Fitting a minibinder to a bacterial nitrile hydratase beta subunit domain

This site asks a binder to handle greasy and charged surfaces side by side. Its helices expose leucines and valines among polar residues, while its loops are rich in aspartate. Covering nonpolar surface releases water, but covering a polar group is costly unless it finds a new partner. The target is a bacterial protein containing a nitrile hydratase beta subunit domain, and the sequence used may be just one domain of it.

Target sequence: MDQSTQDELAARINADESHFAGVLPREYVIAWRAYLAGLLEWGVLDVASHTTLVGRLPPVDDDPSVAILLGRDED

Starting minibinder, 94 residues: MSEEEKRNQRIFARIYIRLDGVANMVETGADSEKHKRRRAEIERSIKRMARKLPNDVLESLAATAKEHRRNYGDKLKPFVEALKAQIERNRAAQ

Structure prediction before any mutation:
């Protein structure tokens, strides 16, 4: 994975956090997690880059991106 | 990359994202009956998807999940054991 891509995504996450005075609202965390998960699924990010980037986000207890990405009972 | 390899990478990512979702649930301390049902659904989904993967991909996924698990203790153990069980089933079928 290109380090400049990872650095740019990290900078965008940081910018969103700064916009919200250091506390990223839940809907933005979910949106970031869904975006990064899609990048992982389709090969833009490798696992290491994905792990680093999602590690910048606060945890959430019910992330709908799991259902979106995997569908329900898909092949 | 072959179409099979692309498909395996997508399934790998789908399992990994489910594991990350469980890790987040553990980190937030979310353990209501709703959360317990969701974790059980995730485990069943991982078992279904793992049947579609060859052992080299399953081994890589189990190693990745183990690295995640160091931060979340035994809550991820059932998912890692499900991956390992599939590896053993595949070896027995050869």
């Amino acid at each position: 994975m290109d380090q400049s891509t990872q650095d740019e995504l990290a900078a965008r996450i940081n910018a969103d956090e700064s916009h919200f005075a250091g506390v990223l609202p839940r809907e933005y965390v979910i949106a970031w997690r869904a975006y990064l998960a899609g990048l992982l699924e389709w090969g833009v990010l490798d696992v290491a880059s994905h792990t680093t980037l999602v590690g910048r986000l606060p945890p959430v207890d019910d992330d709908p991106s799991v259902a979106i990405l995997l569908g329900r009972d898909e092949d | 990359m072959s179409e099979e390899e692309k498909r395996n990478q997508r399934i790998f990512a789908r399992i990994y994202i489910r594991l990350d979702g469980v890790a987040n649930m553990v980190e937030t301390g979310a353990d209501s009956e709703k959360h317990k049902r969701r974790r059980a659904e995730i485990e069943r989904s991982i078992k279904r998807m793992a049947r579609k993967l060859p052992n080299d991909v399953l081994e890589s996924l189990a190693a990745t999940a183990k690295e995640h698990r160091r931060n979340y203790g035994d809550k991820l153990k059932p998912f890692v054991e499900a991956l390992k069980a599939q590896i053993e089933r595949n070896r027995a079928a050869q």

All structures and outcomes here are model predictions, and experiments might show something different.

The binder starts with its first helix lying across the target and its second reaching the acidic loops. Each trial is compared with the baseline, the best design so far, which is initially this starting sequence. Substitutions are always in the binder.

Trial 1, Asn24Pro, is predicted to be deleterious. In the first helix, Asn24 rests against the target's Pro59 and hydrogen bonds to the backbone of Val60. Proline cannot supply that bond and also tends to break helices. The variant has no reliably modelled binding mode, so either explanation is an inference.

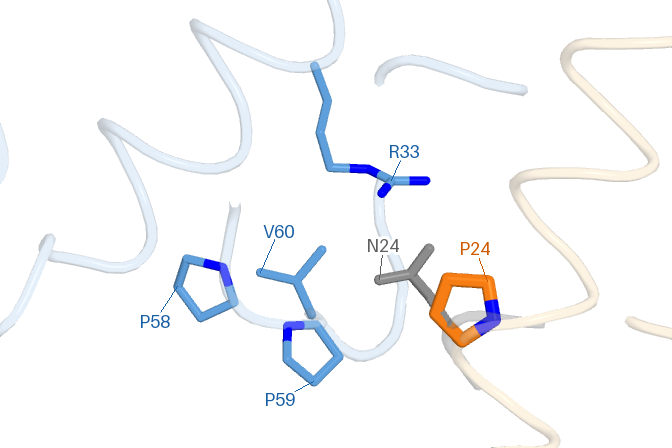
Asn24Pro near the target's Arg33, Pro59 and Val60, with the old side chain gray, the new one orange and target residues blue. These views use one predicted model apiece and draw its polar contacts as dashes; a bond that most other predictions lack is treated as absent in the text.

In trial 2, Arg10Gly ranks worse. Arg10, earlier in the same helix, lies against the target's Trp42, and the glycine variant cannot be placed on the target with confidence. Glycine probably both gives up that contact and loosens the helix.

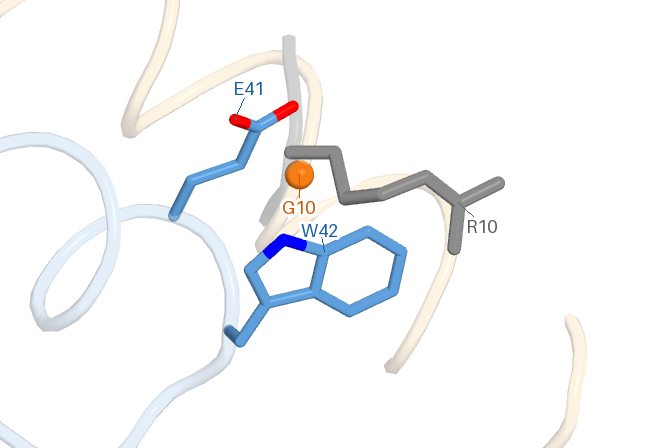
Arg10Gly with the target's Glu41 and Trp42.

Trial 3 combines Tyr16Phe with Met25Gln and ranks better. Tyr16 touches the target's Leu40, Val47 and His50 and hydrogen bonds to Thr51, whereas phenylalanine keeps only Leu40 and Val47. Position 25 just grazes the target's Val60 and Asp61 with either side chain, and the binder's Asn24 gains contact with the target's Arg33. The tyrosine hydroxyl seems dispensable, but neither substitution can be credited alone. Both enter the baseline.

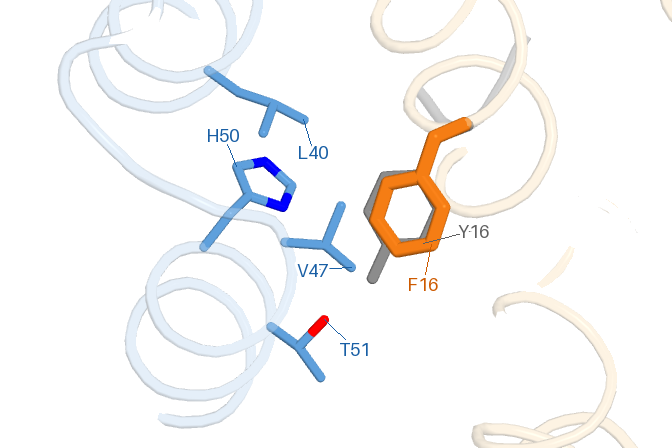
Tyr16Phe among the target's Leu40, Val47, His50 and Thr51.

Ile17Leu, in trial 4, is predicted to be beneficial. In the current baseline, Ile17 sits against the target's Ala37, Leu40 and Leu70. Leucine retains these and also reaches His50. The two side chains are isomers, but leucine branches farther from the backbone, which may fit this mostly nonpolar patch better and generally suits a helix. Leu17 is carried forward.

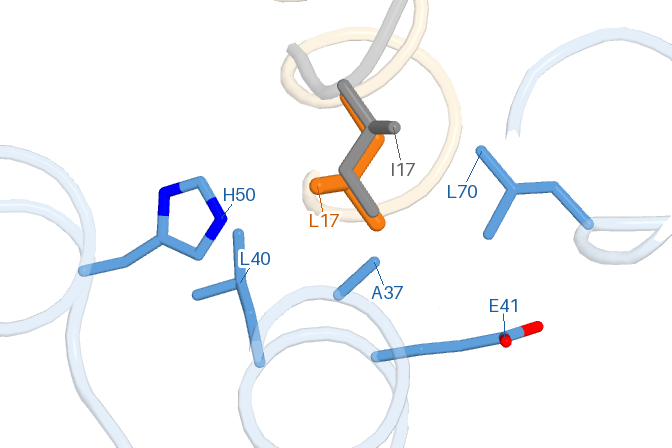
Ile17Leu with the target's Ala37, Leu40, His50 and Leu70.

Trial 5 makes Asn24Asp, which ranks worse. Aspartate stays against the target's Pro59 and forms a salt bridge with Arg33, but the hydrogen bond to the Val60 backbone disappears. Asparagine's amide can donate a hydrogen bond and a carboxylate cannot, so the new charge pair appears to be a poor trade.

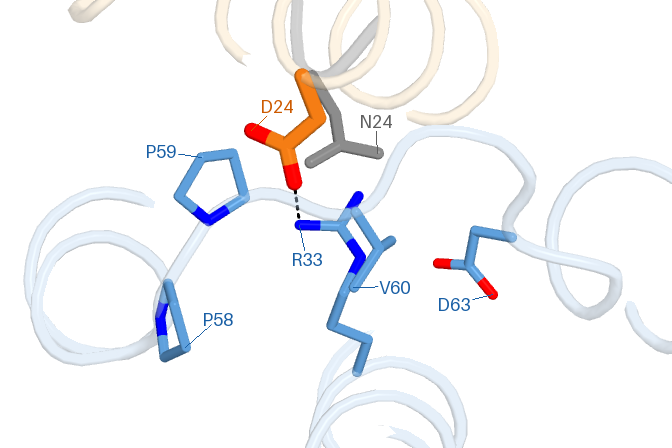
Asn24Asp beside the target's Arg33, Pro59, Val60 and Asp63.

For trial 6, Phe12Leu, the prediction is neutral. Phe12 leans on the target's Val47, which the smaller leucine hardly reaches. This contact seems to contribute little, and the baseline keeps phenylalanine.

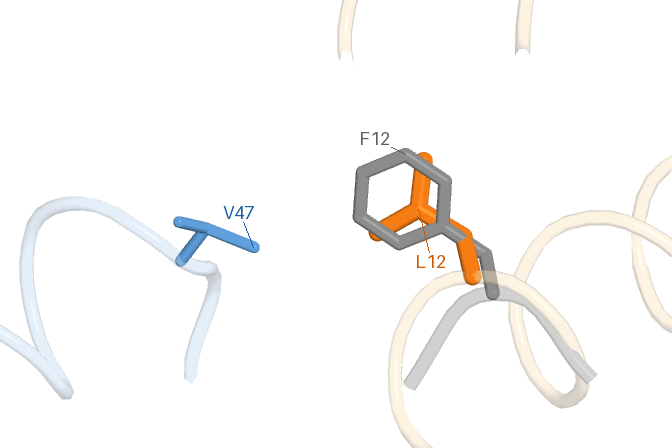
Phe12Leu next to the target's Val47.

Trial 7 pairs Arg14Trp with Leu17Gly and ranks far worse. In the baseline, Arg14 forms a salt bridge with the target's Glu41, and Leu17 fits among Ala37, Leu40, His50 and Leu70. The variant yields no dependable complex. Removing a central nonpolar side chain is a plausible cause, though the loss of the arginine or the bulk of tryptophan could also matter.

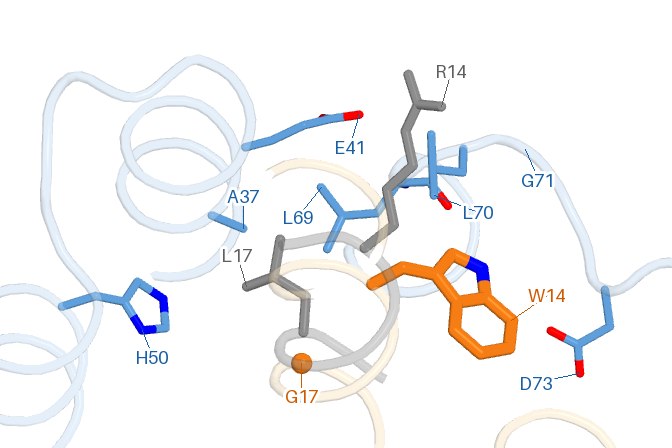
Arg14Trp and Leu17Gly with the target's Ala37, Glu41, His50 and Leu70.

With Arg18Leu, trial 8 ranks far better. Arg18 hydrogen bonds to the backbone of the target's Gly71, while leucine settles against Leu69 and Leu70. These nonpolar neighbors probably suit a leucine better than a long, charged side chain.

Nearby contacts shift too. The binder's Leu17 moves from the target's Leu70 to Leu69, and its Arg14 exchanges the salt bridge with the target's Glu41 for a hydrogen bond to the Leu69 backbone. The binder's Arg38 also reaches the target's Val66. Leu18 joins the baseline.

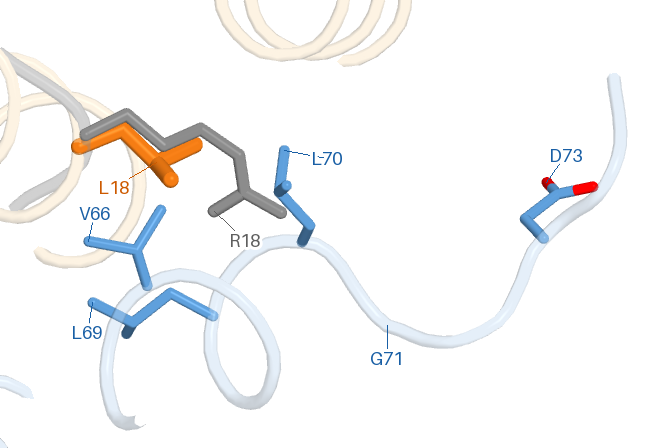
Arg18Leu with the target's Val66, Leu69, Leu70 and Gly71.

Trial 9, Leu17Thr, is predicted to be strongly deleterious. Leu17 now touches the target's Ala37, Leu40, Glu41, His50 and Leu69, and threonine keeps only Leu69. Short and partly polar, it likely leaves this space underfilled. Together with isoleucine, it suggests that the position needs both nonpolar bulk and reach.

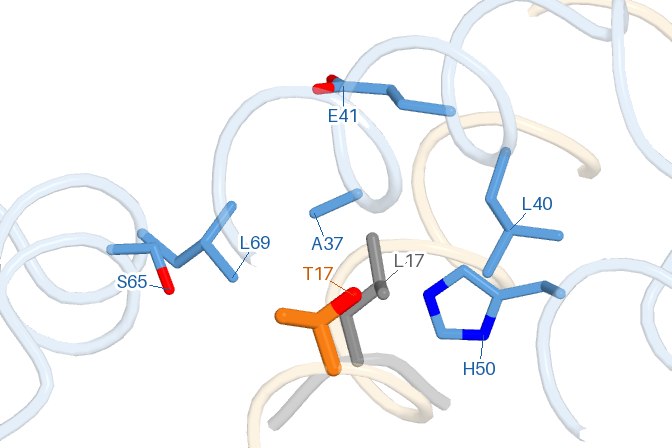
Leu17Thr among the target's Ala37, Leu40, Glu41, His50 and Leu69.

Trial 10 repeats Asn24Asp on the present baseline, and it ranks far worse. Again a salt bridge with the target's Arg33 appears and the hydrogen bond to the Val60 backbone is lost. Seeing this in two backgrounds strengthens the inference that the neutral amide matters here.

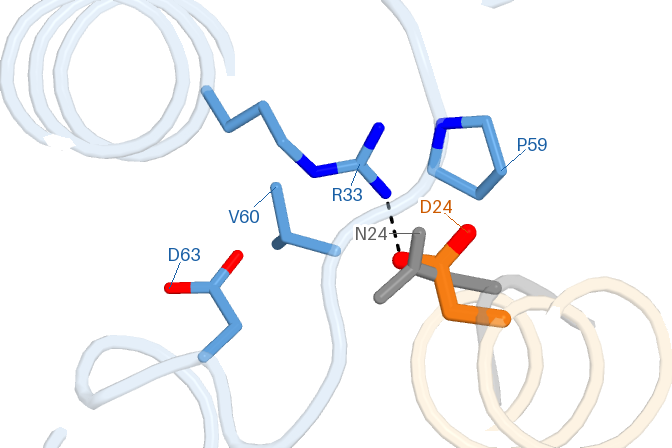
Asn24Asp with the target's Arg33, Pro59 and Val60.

In trial 11, Asp20Asn and Thr28Asn together are predicted to be strongly deleterious. Asp20 forms a salt bridge with the target's Arg33, and Thr28 rests on Pro59 and Val60. Neither asparagine holds a lasting contact, and the binder's Asn24, between them, loses its partners as well. This end of the helix seems to lose its grip, although the two substitutions cannot be weighed separately.

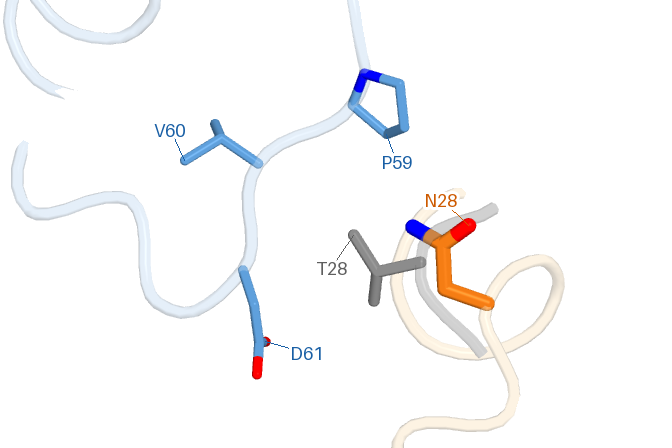
Thr28Asn near the target's Pro59, Val60 and Asp61.

Trial 12 introduces Ala13Asn and Leu18Trp, and the pair ranks far worse. Asn13 keeps alanine's contacts with the target's Leu40 and Glu41 and adds a hydrogen bond to the Leu40 backbone. Trp18 likewise stays on Leu69 and Leu70 and bonds to the Leu69 backbone, which the binder's Arg14 releases. The added bonds do not explain the result. Either larger side chain may crowd a close fit.

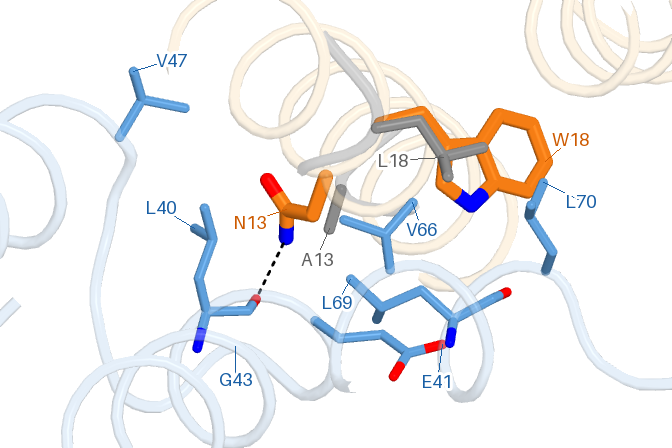
Ala13Asn and Leu18Trp with the target's Leu40, Glu41, Leu69 and Leu70.

Glu41Ile, in the binder's second helix, is predicted to be neutral in trial 13. The glutamate only brushes the target's Leu70, while isoleucine makes contact with Leu70 and Glu74. Meanwhile the binder's Arg38 loses the target's Val66. Extra nonpolar contact at this edge brings no evident net gain, and the substitution is not kept.

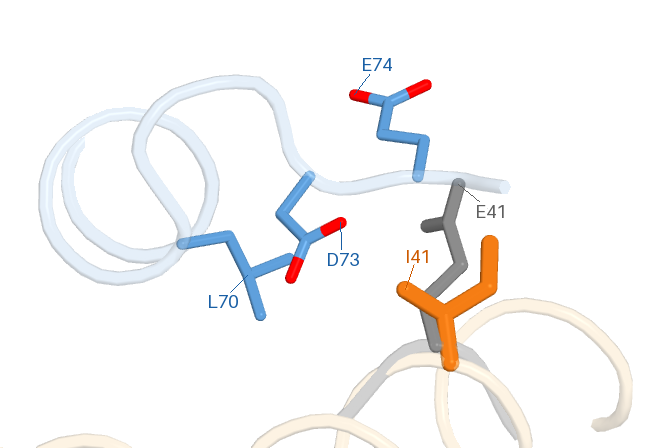
The binder's Glu41Ile beside the target's Leu70, Asp73 and Glu74.

Trial 14, Arg10Tyr with Leu18Tyr, ranks far worse. Tyr10 preserves the contact with the target's Trp42 and also touches and hydrogen bonds to its Glu41. Tyr18 remains on Leu69 and Leu70 and bonds to the Leu69 backbone. Again the contacts alone do not account for the decline. A large aromatic at position 18 is common to this trial and trial 12, which makes it a suspect, though neither isolates it.

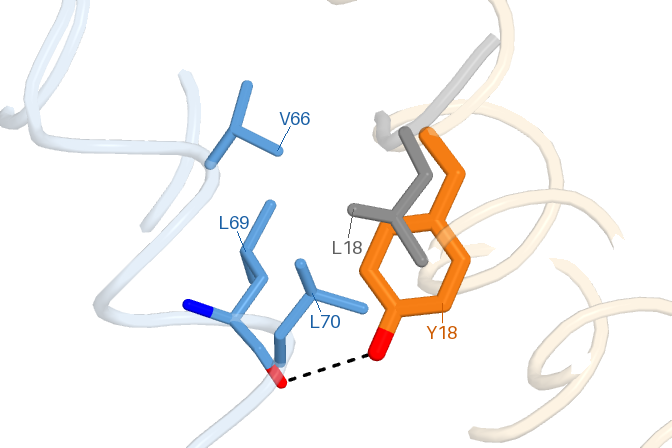
Leu18Tyr with the target's Val66, Leu69 and Leu70.

His35Lys and Thr64Phe make up trial 15, predicted to be strongly deleterious. In the second helix, lysine replaces histidine's hydrogen bond to the target's Asp61 with a salt bridge. In the third, phenylalanine presses on the target's Val47, which threonine scarcely meets. Both look reasonable locally, yet the binder's Asn24 loses the target's Arg33, Pro59 and Val60. One or both substitutions may shift how the binder sits.

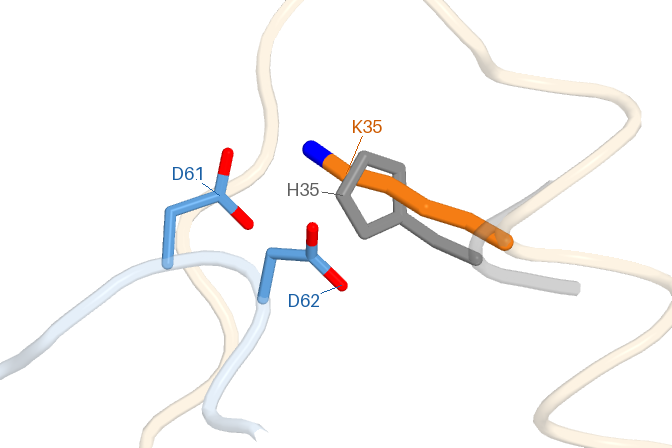
His35Lys near the target's Asp61 and Asp62.

In trial 16, Arg38Leu ranks far worse. From the second helix, Arg38 spans the target's Val66 and Leu70, but leucine reaches only Val66. The binder's Arg14 also loses its bond to the target's Leu69. Arginine's long carbon chain can cover nonpolar surface, and its charge may suit this acidic target. Replacing arginine with leucine therefore has to be judged position by position.

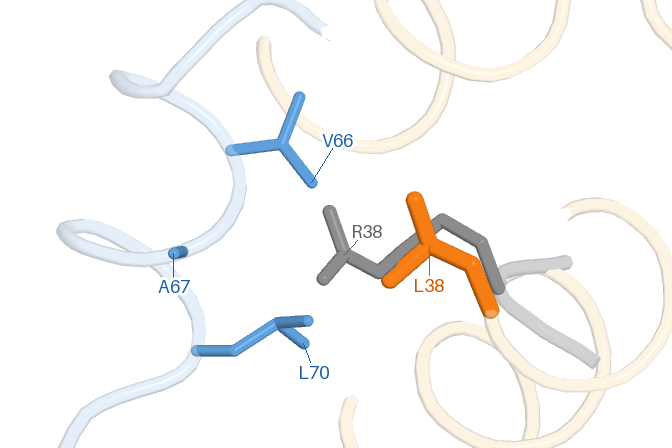
Arg38Leu with the target's Val66, Ala67 and Leu70.

Trial 17, Arg10Glu, leaves the ranking about the same and is not adopted. Glutamate lies against the target's Trp42 just as arginine does. Since charge reversal is tolerated and glycine is not, what probably counts is a side chain that covers the tryptophan and supports the helix.

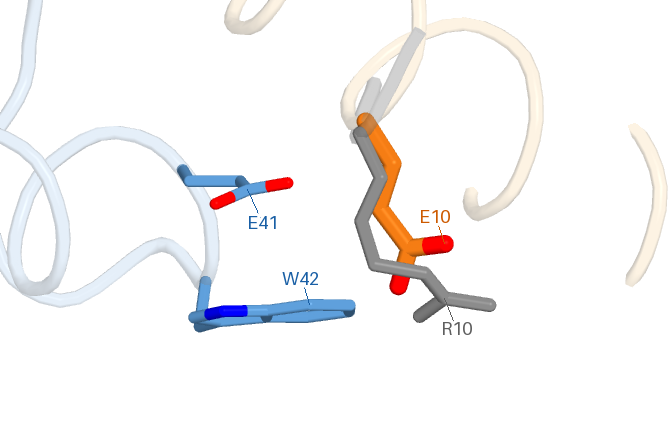
Arg10Glu with the target's Glu41 and Trp42.

Another charge reversal, Glu27Arg, is predicted to be neutral in trial 18. Both side chains touch the target's Pro59. Arginine adds a hydrogen bond to the Leu57 backbone but brings its positive charge close to the target's Arg33, and these effects may cancel. Glu27 stays.

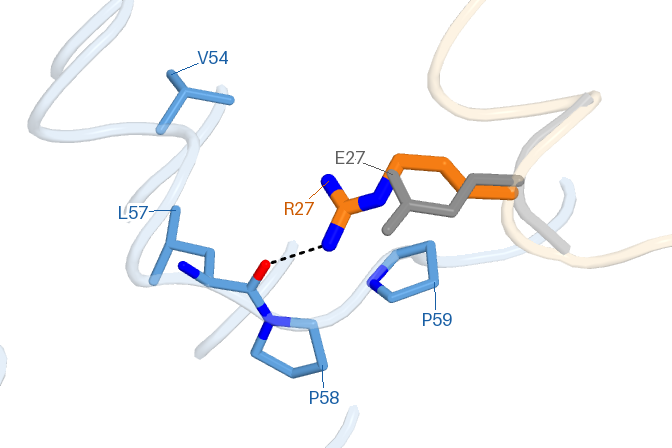
Glu27Arg near the target's Leu57, Pro58 and Pro59.

Trial 19, Leu18Val, ranks worse. Valine keeps the target's Leu69 and Leu70 and adds Val66, but the binder's Arg38 loses both Val66 and Leu70. The shorter side chain, branched close to the backbone, may alter the packing enough to displace that neighbor. Nonpolar character alone seems insufficient here.

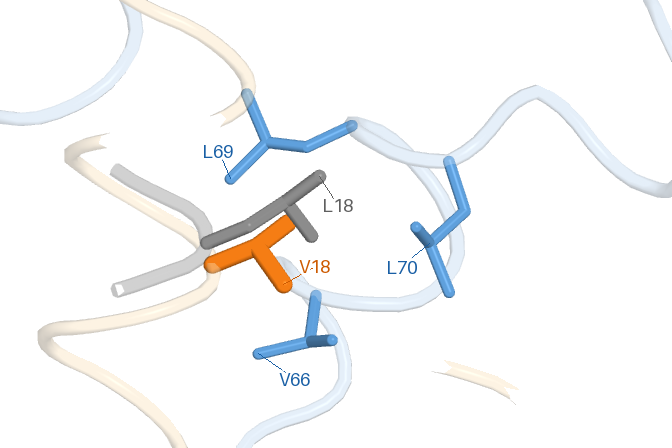
Leu18Val with the target's Val66, Leu69 and Leu70.

The best design overall is the baseline from trial 8, carrying Tyr16Phe, Ile17Leu, Arg18Leu and Met25Gln. It ranks far better than the start, and its interface is predicted with confidence.

Final sequence: MSEEEKRNQRIFARIFLLLDGVANQVETGADSEKHKRRRAEIERSIKRMARKLPNDVLESLAATAKEHRRNYGDKLKPFVEALKAQIERNRAAQ

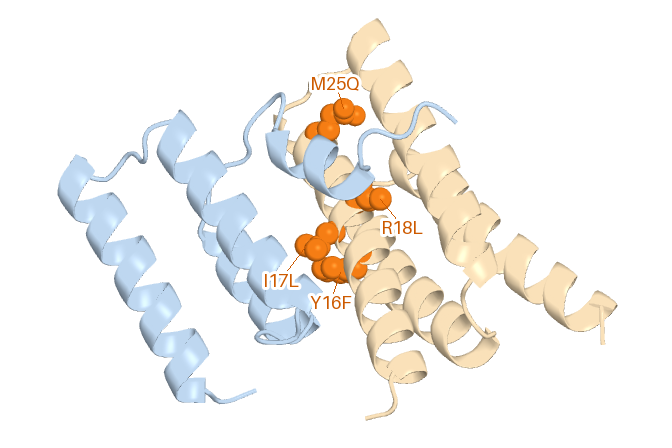
The final complex, with the target pale blue, the binder pale orange and the side chains that differ from the start as orange spheres.

The predictions favor a closely fitted nonpolar center on the binder's first helix. Leucine at 17 fills the space among the target's Ala37, Leu40, His50 and Leu69, and leucine at 18 covers Leu69 and Leu70. Isoleucine and especially threonine rank worse at 17, as do valine and especially arginine at 18. The binder's Ala13 and Phe16 border this center. Glycine at 17, asparagine at 13 and large aromatics at 18 look risky, though each was tried only alongside another substitution.

Around the center, the predictions favor a neutral amide at binder position 24 to bond with the target's Val60 backbone, and disfavor aspartate or proline there. They support keeping the flanking Asp20 and Thr28, tested only as a pair, and the long Arg38 across the target's Val66 and Leu70. Binder positions 10, 12, 27 and 41 allow some variation, although glycine at 10 is best avoided. An added salt bridge or hydrogen bond is no assurance of stronger predicted binding, particularly when it comes at the expense of the nonpolar fit or the hold on the target's Val60 loop.